Mutating a minibinder against SsrA-binding protein

The target was bacterial SsrA-binding protein, with this sequence: MGIKIIVENKKARHDYHILENYEAGIVLMGSEVKSLRQGQCNLKDSYVSFVGDEIFLQKAHISPYTASSYNNHNPERLRKLLLSRSEINKIHTAMSEKGLTCIPLKMYFSKGRVKVDIALAKGKNKGDKRADIKKRDVNREMRRALRHEKK

The starting design was a 64-residue minibinder: EPPYDPEYEEGLRRFYRFLRRFARSLGISDEEFERMAEEFRAQGRSEDSVLQMLLDRLLARAAQ

This is the structural model for those sequences.
Amino acid sequence: MGIKIIVENKKARHDYHILENYEAGIVLMGSEVKSLRQGQCNLKDSYVSFVGDEIFLQKAHISPYTASSYNNHNPERLRKLLLSRSEINKIHTAMSEKGLTCIPLKMYFSKGRVKVDIALAKGKNKGDKRADIKKRDVNREMRRALRHEKK
Amino acid sequence: EPPYDPEYEEGLRRFYRFLRRFARSLGISDEEFERMAEEFRAQGRSEDSVLQMLLDRLLARAAQ
Repeated sequence: MGIKIIVENKKARHDYHILENYEAGIVLMGSEVKSLRQGQCNLKDSYVSFVGDEIFLQKAHISPYTASSYNNHNPERLRKLLLSRSEINKIHTAMSEKGLTCIPLKMYFSKGRVKVDIALAKGKNKGDKRADIKKRDVNREMRRALRHEKK
Repeated sequence: EPPYDPEYEEGLRRFYRFLRRFARSLGISDEEFERMAEEFRAQGRSEDSVLQMLLDRLLARAAQ
């Protein structure tokens, strides 16, 4: 069992009924990996979103790596998640057709790579979408740009 | 240095193609996009970092 937990999203487990979990890869910069090795991250209020057919992690905070002032990262930048096409389609359909949300529950090291446990979930409170509303501006620009792409 | 994972590598290829589509929608030629990518690679960055830096630059361009 070569799994080392980095962080868990305890708030999400209290706010949502968890329905189905997926293990996702995540595309990271070297400075982000270094910060994660030090446990310097927070998943509170983070969420999964789609732009077209591509799946992203939003609002996950990975602290700047203090030993690097030159090649550091924006702590809450948009990050690409990696899953099989069938998993992406299943999650996309669940979110669009069943009104489910998708949230990260934990991040961990597995066999030298960072993985994210993301889950389809249903909020325990009506209208619990405030984080999605606040961060949609970045995704909106990508969506608008890609909608002008011909078939 | 992470071990080879074919699903991960396929995911990176899909991400690269997504970024190229995004660049095209912003009026960036394929040639300019490739030059940006090579600029980042010339800095000795991993492919993961290159893709994320491309995303960041394209988002900055889109915000103009």

Every structure and outcome described here was computed, and none has been tested at the bench.

The site ran across the target's strands and adjoining loops to a helix near its C-terminus. It offered hydrophobic side chains, including V27, F56, L82, M142 and L146, among charged ones such as E54, R77, K80, R85 and R113. On helix 1 of the binder, Y8 lay against target L82 and R113, F15 against V27 and K80, and F18 and F22 against the patch around M142. On helix 3, binder Q52 met target V27 and R77, while binder L59 met V138 and M142. Each round mutated the best design so far, called the parent sequence.

Round 1 made P2Q in the binder's N-terminal loop, and under it the predicted affinity moved downward. Glutamine rested on target R113 just as proline had, but two distant hydrogen bonds disappeared, from binder R14 to the target's L83 backbone and from binder R45 to target N71. Proline's rigidity may have helped seat the binder, though the local contact did not explain the loss.

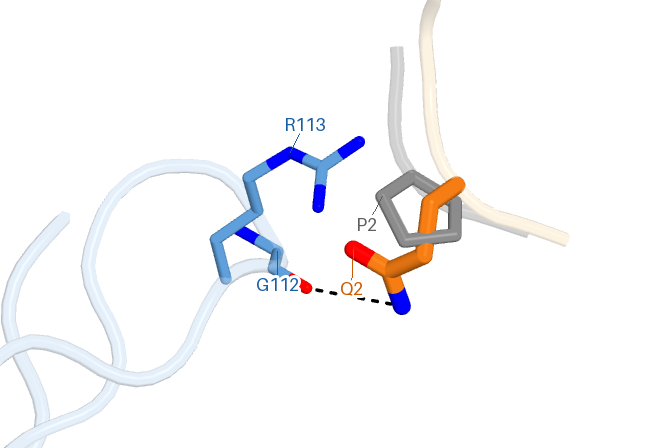
P2Q beside target G112 and R113, with the old side chain gray, the new one orange and target residues blue. In every panel, a dashed line is a polar contact in that particular model; the text follows the consensus of the predictions, so the two can differ.

Round 2 combined R14Q/F18I/Q52E, which sharply lowered predicted binding. The binder could no longer be placed reliably. In the parent, R14 had bonded to the target's L83 backbone, F18 had nestled among target E54, F56, M142 and L146, and Q52 had leaned on V27 and R77. With all three disturbed, no single mutation could be blamed.

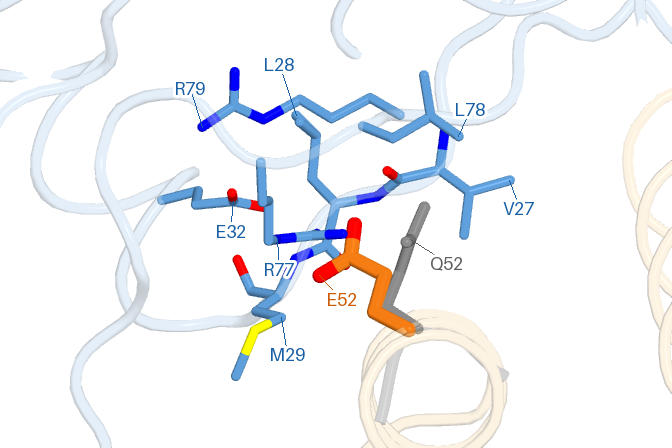
Q52E laid onto the parent's pose, near target V27, M29, R77 and L78.

In round 3, D48L/A62E on helix 3 was a large step backward in modelled binding and left no dependable docking position. Binder D48 had only grazed target V27 and L28, and A62 had only grazed target E141. A glutamate near E141 might have been repelled, but such faint contacts hardly accounted for the size of the drop.

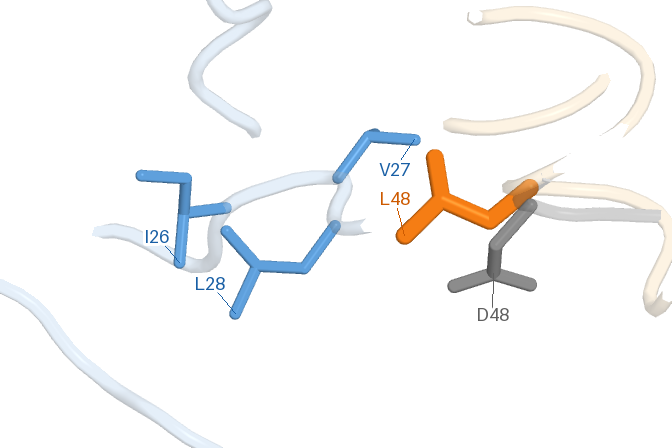
D48L superimposed on the parent's pose, beside target I26, V27 and L28.

Under F18K in round 4, the expected affinity fell steeply, and the binding mode became uncertain. This helix 1 phenylalanine had bridged target E54 and F56 on a strand and M142 and L146 on the C-terminal helix. Burying a charge in that largely hydrophobic space probably cost more than any pairing with E54 could repay.

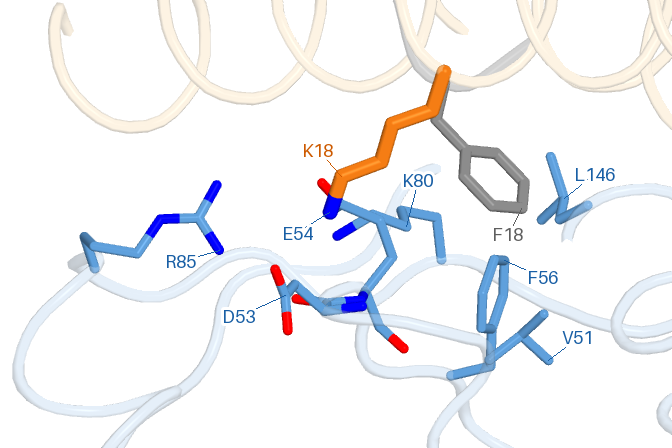
F18K laid onto the parent's pose, among target V51, E54, F56 and L146.

Round 5 placed D5R in the N-terminal loop, and here the mutation raised predicted binding. The aspartate had brushed target R113 and K115, whereas the arginine brushed target E23 and E87. Nearby, binder Y4 gained packing and a hydrogen bond with target R113, and binder E7 settled on S84. Binder Y8 left R113, and R14 lost its bond to the L83 backbone. The benefit may have come from this rearrangement, or from loose attraction to the two glutamates. D5R entered the parent sequence.

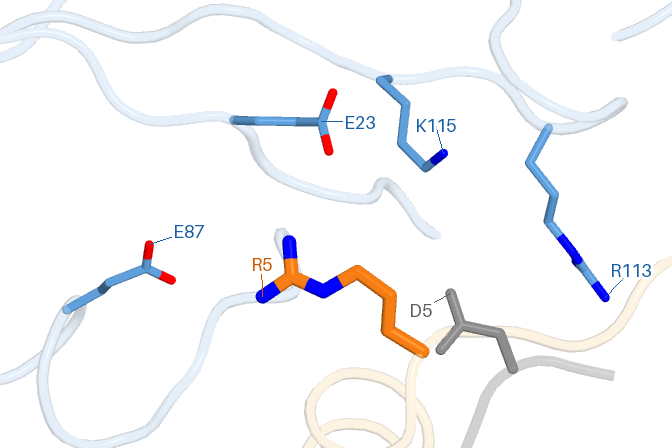
D5R with target E23, E87, R113 and K115.

In terms of computed binding, E7V/R45H/L55Q in round 6 was a major setback. Binder V7 kept the contact with target S84 and added L83, while H45 skimmed target N71, where the arginine no longer had a stable partner. On helix 3, Q55 exchanged leucine's packing on target L78 for a hydrogen bond to its backbone. Meanwhile binder Y8 lost its bond to the target's G25 backbone and its packing on L83 and K115. Unseating that tyrosine was a plausible cause, but the round did not show which mutation was responsible.

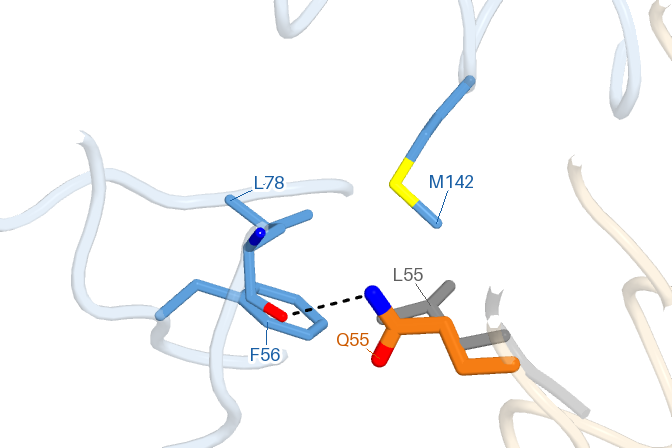
L55Q with target F56, L78 and M142.

Under S49Y in round 7, the predicted affinity moved far downward. The serine on helix 3 had sat at the fringe of target L28, M29 and G30. Tyrosine packed against M29, and binder Q52 lost its own contact with that methionine. The ring may have crowded its neighbour away from the target loop.

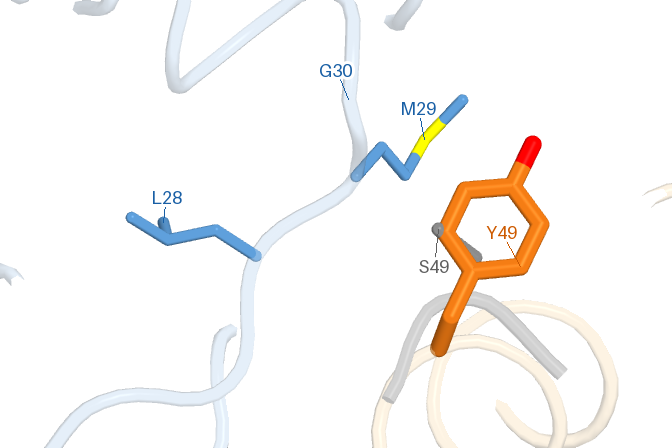
S49Y next to target L28, M29 and G30.

Round 8 tried F15W/Q52R/L55I, which greatly lowered modelled binding and gave no convincing complex. Binder F15 had covered target V27, F56 and K80, L55 had touched L78, and Q52 had packed on M29 and R77 while bonding to the L78 backbone. A larger ring, a positive charge beside target R77 and a beta-branched residue in a helix were all possible liabilities.

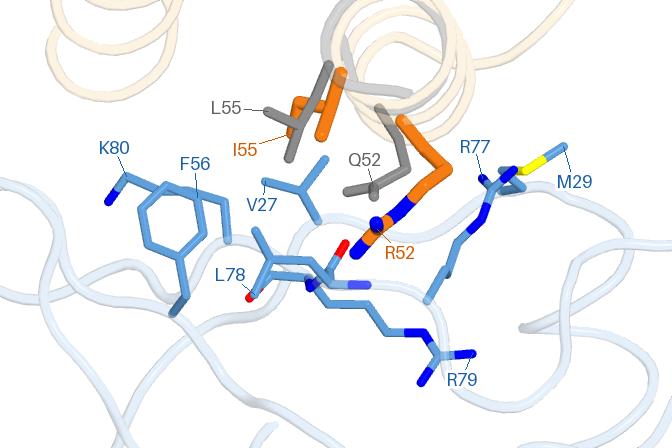
Q52R and L55I overlaid on the parent's pose, with target M29, F56, R77 and L78.

Q52F alone, in round 9, was a long step backward in predicted binding, and the binder's placement was again unreliable. Phenylalanine could not reproduce glutamine's hydrogen bond to the target's L78 backbone, but size was at least as likely a problem. The space beside target M29 and R77 may have been too tight for a rigid ring.

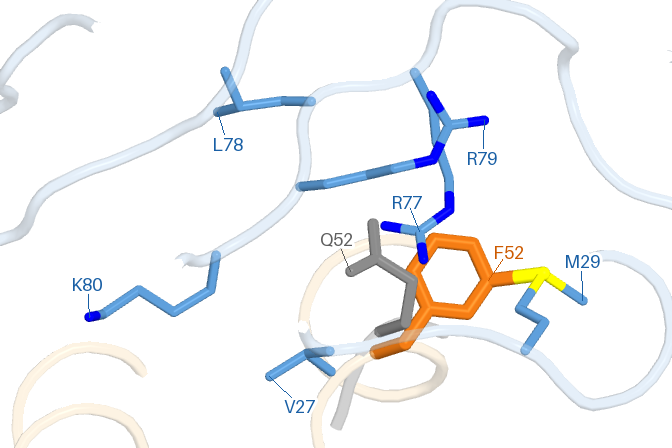
Q52F among target V27, M29, R77 and L78.

Under P2Y/S25D/A63R in round 10, the computed affinity dropped a long way. Binder position 2 traded a backbone hydrogen bond with target R113 for packing on K111. Binder D25 stayed against target A145, as the serine had, and R63 formed a salt bridge with target E141 where alanine had made no lasting contact. Binder Y8 also lost target L83. The new salt bridge evidently did not offset the costs, which may have included the altered loop and an acid near the end of helix 1.

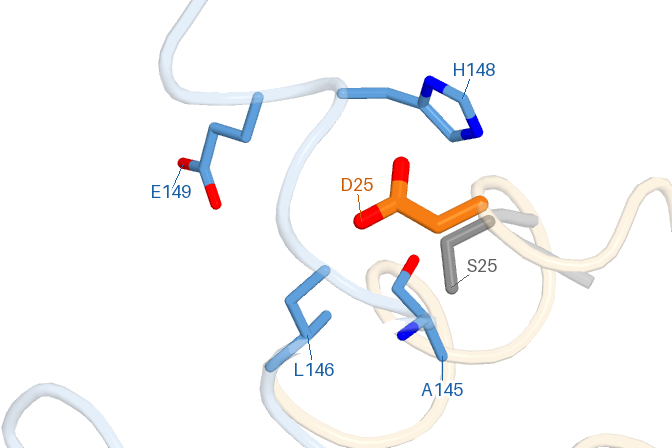
S25D with target A145, L146, H148 and E149.

Round 11 made R14M on helix 1, and here predicted binding was lowered. The arginine had sat close to target R85, so removing its charge might have seemed helpful, yet methionine made only glancing contact with target E54 and R85. Attraction to nearby E54 may have outweighed the repulsion, although the contacts did not establish that.

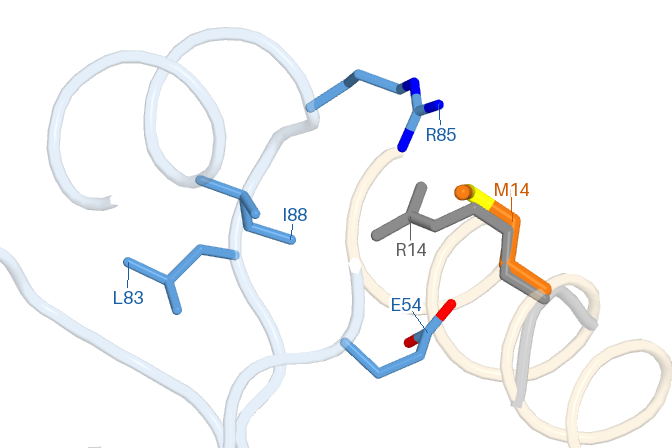
R14M near target E54, L83, R85 and I88.

In terms of expected binding, R21W in round 12 was a step back from the parent. This helix 1 arginine had scarcely reached target L146, while tryptophan lay against both L146 and E149. At the same time binder F18 lost its contact with L146, suggesting that the new ring had displaced a more useful interaction.

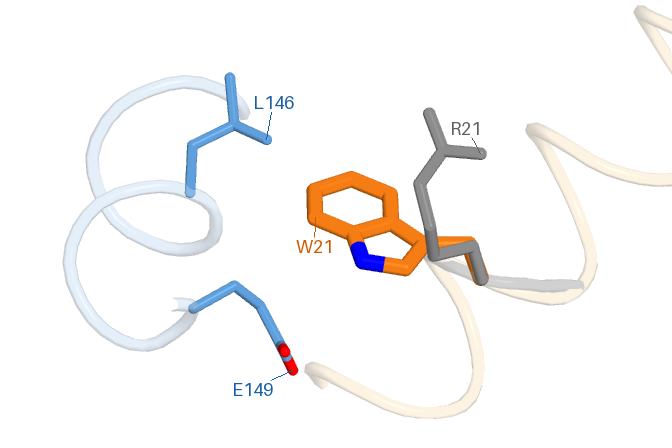
R21W beside target L146 and E149.

Under F15Y/F22L/S49E in round 13, the predicted affinity moved upward. On helix 1, Y15 kept target F56 and K80 but let go of V27, and L22 kept target M142 and L146 but let go of A145. On helix 3, E49 turned serine's marginal contact into packing on target M29 and a hydrogen bond to the G30 backbone. A flexible polar side chain may have suited that loop better than tyrosine had, though the gain could not be assigned to one mutation. All three joined the parent sequence.

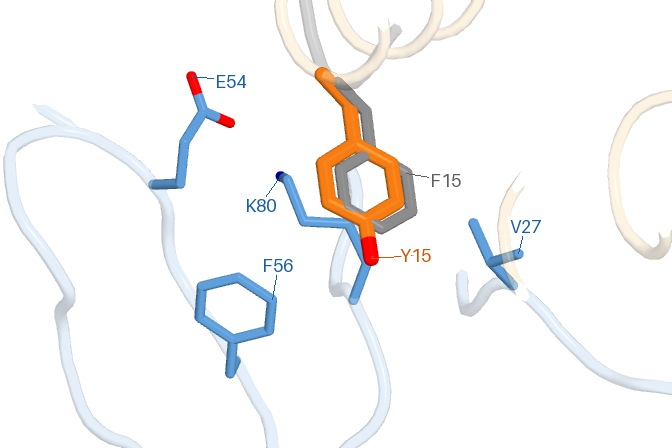
F15Y with target V27, E54, F56 and K80.

Round 14 brought Y8I/Y15R/D48L, which cut modelled binding severely and left no trustworthy pose. Binder Y8 had bonded to the backbone of target E23 and G25 while packing on G25, L82, L83 and K115, a double role that isoleucine could not fill. Y15R replaced the ring lying on target F56 and K80 with a positive charge. Binder D48 had by then acquired packing on target V27 and a salt bridge with R113. This was the second large loss involving D48L, but neither round isolated it.

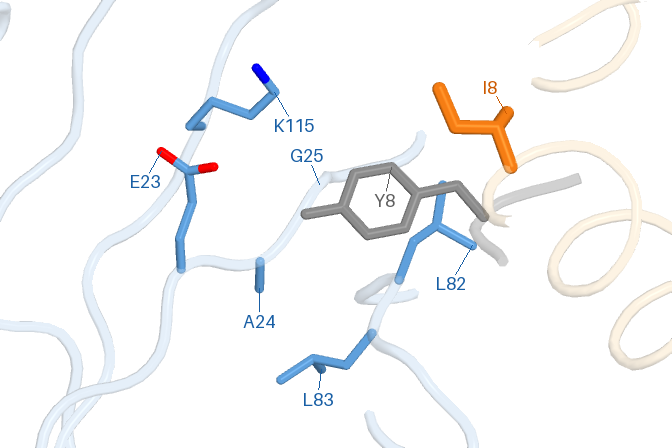
Y8I laid onto the parent's pose, with target E23, G25, L82, L83 and K115.

Y4P in round 15 was a step backward in predicted binding. This loop tyrosine had rested on target L82 and R113 and hydrogen bonded to the arginine, whereas proline found no consistent partner. Binder P2 also lost its backbone bond to R113, and Y8 lost target L83. New contacts from P2 to target K111 and from Y15 to V27 apparently did not make up for releasing R113.

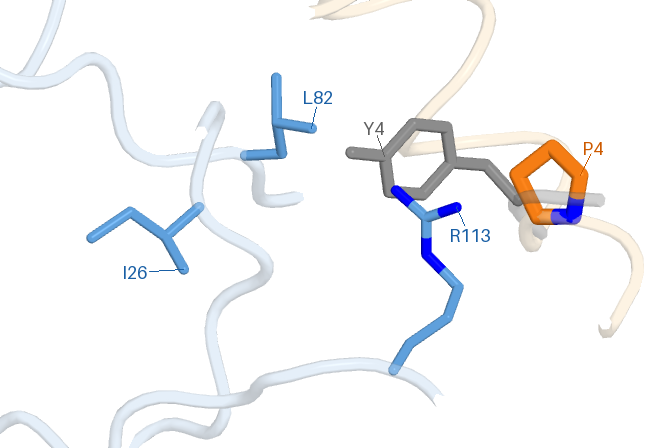
Y4P near target I26, L82 and R113.

Under Q52A/D56E in round 16, the computed affinity rose. Binder A52 kept the contact with target M29 but gave up glutamine's packing and hydrogen bond with R77. One turn along helix 3, E56 packed against R77, where the shorter aspartate had made no steady contact. The pair seemed to divide glutamine's job, with a small residue in the tight spot and a longer acid reaching the arginine. Neither was tested alone, and both were carried forward.

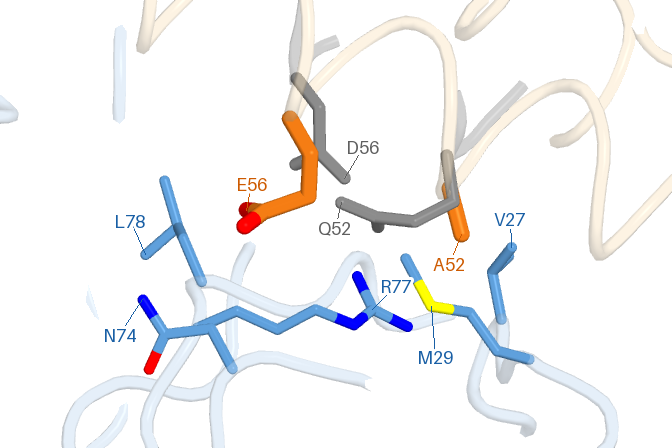
Q52A and D56E with target V27, M29, N74, R77 and L78.

Round 17 made L55Q by itself, and here predicted binding held about steady. Glutamine replaced leucine's packing on target L78 with a bond to its backbone and a contact with M142. Binder R14 gained packing on target E54, and binder L26 on A145. Against that, binder Y4 lost target L82, and Y8 lost L83 and its bond to the E23 backbone. The changes appeared to cancel, and the parent sequence was retained. This pointed toward E7V or R45H as the trouble in round 6, although the parent had changed since then.

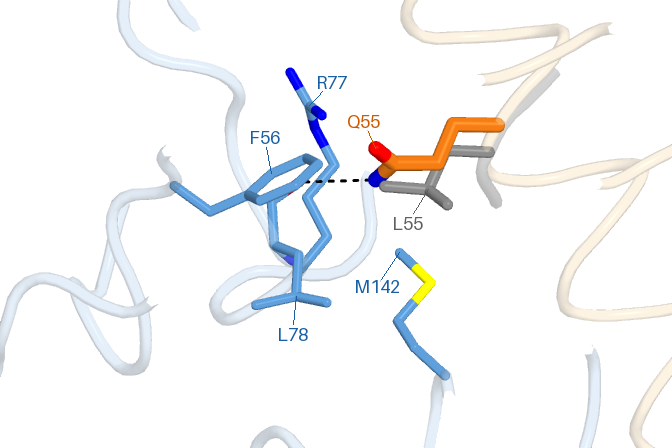
L55Q among target F56, R77, L78 and M142.

The best design was therefore the one from round 16, carrying D5R/F15Y/F22L/S49E/Q52A/D56E. It was predicted to bind far better than the start, through a confidently modelled interface. Its sequence was: EPPYRPEYEEGLRRYYRFLRRLARSLGISDEEFERMAEEFRAQGRSEDEVLAMLLERLLARAAQ

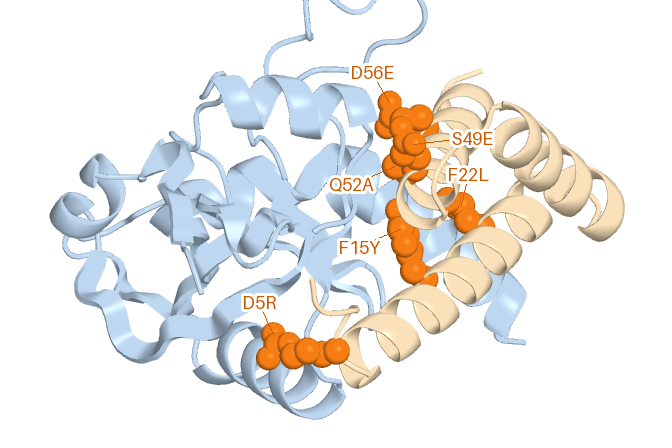
The whole final complex, with the target pale blue, the binder pale orange and side chains that differ from the start as orange spheres.

Against this target, the predictions favored a row of aromatic binder residues. F18 lay between target F56 and the M142 and L146 patch, Y15 covered V27, F56 and K80, Y8 combined packing on L82 and L83 with bonds to the strand backbone, and Y4 held R113. Single mutations supported the roles of F18 and Y4, while the case for Y8 and Y15 rested on contacts and combined mutations. Binder L22 and L59 completed the hydrophobic cover over target M142.

Around that core, the predictions favored proline at binder position 2 and arginine at 5 and 14, with R14 finally forming a salt bridge to target E54. Helix 3 did best with aspartate at 48, a small residue at 52, and glutamates at 49 and 56 reaching target G30 and R77, while position 55 accepted leucine or glutamine. The changes to avoid were a lysine at 18, a proline at 4, and bulky rings at 21, 49 or 52. An added contact was seldom predicted to help when it pulled one of the established aromatic residues off the target.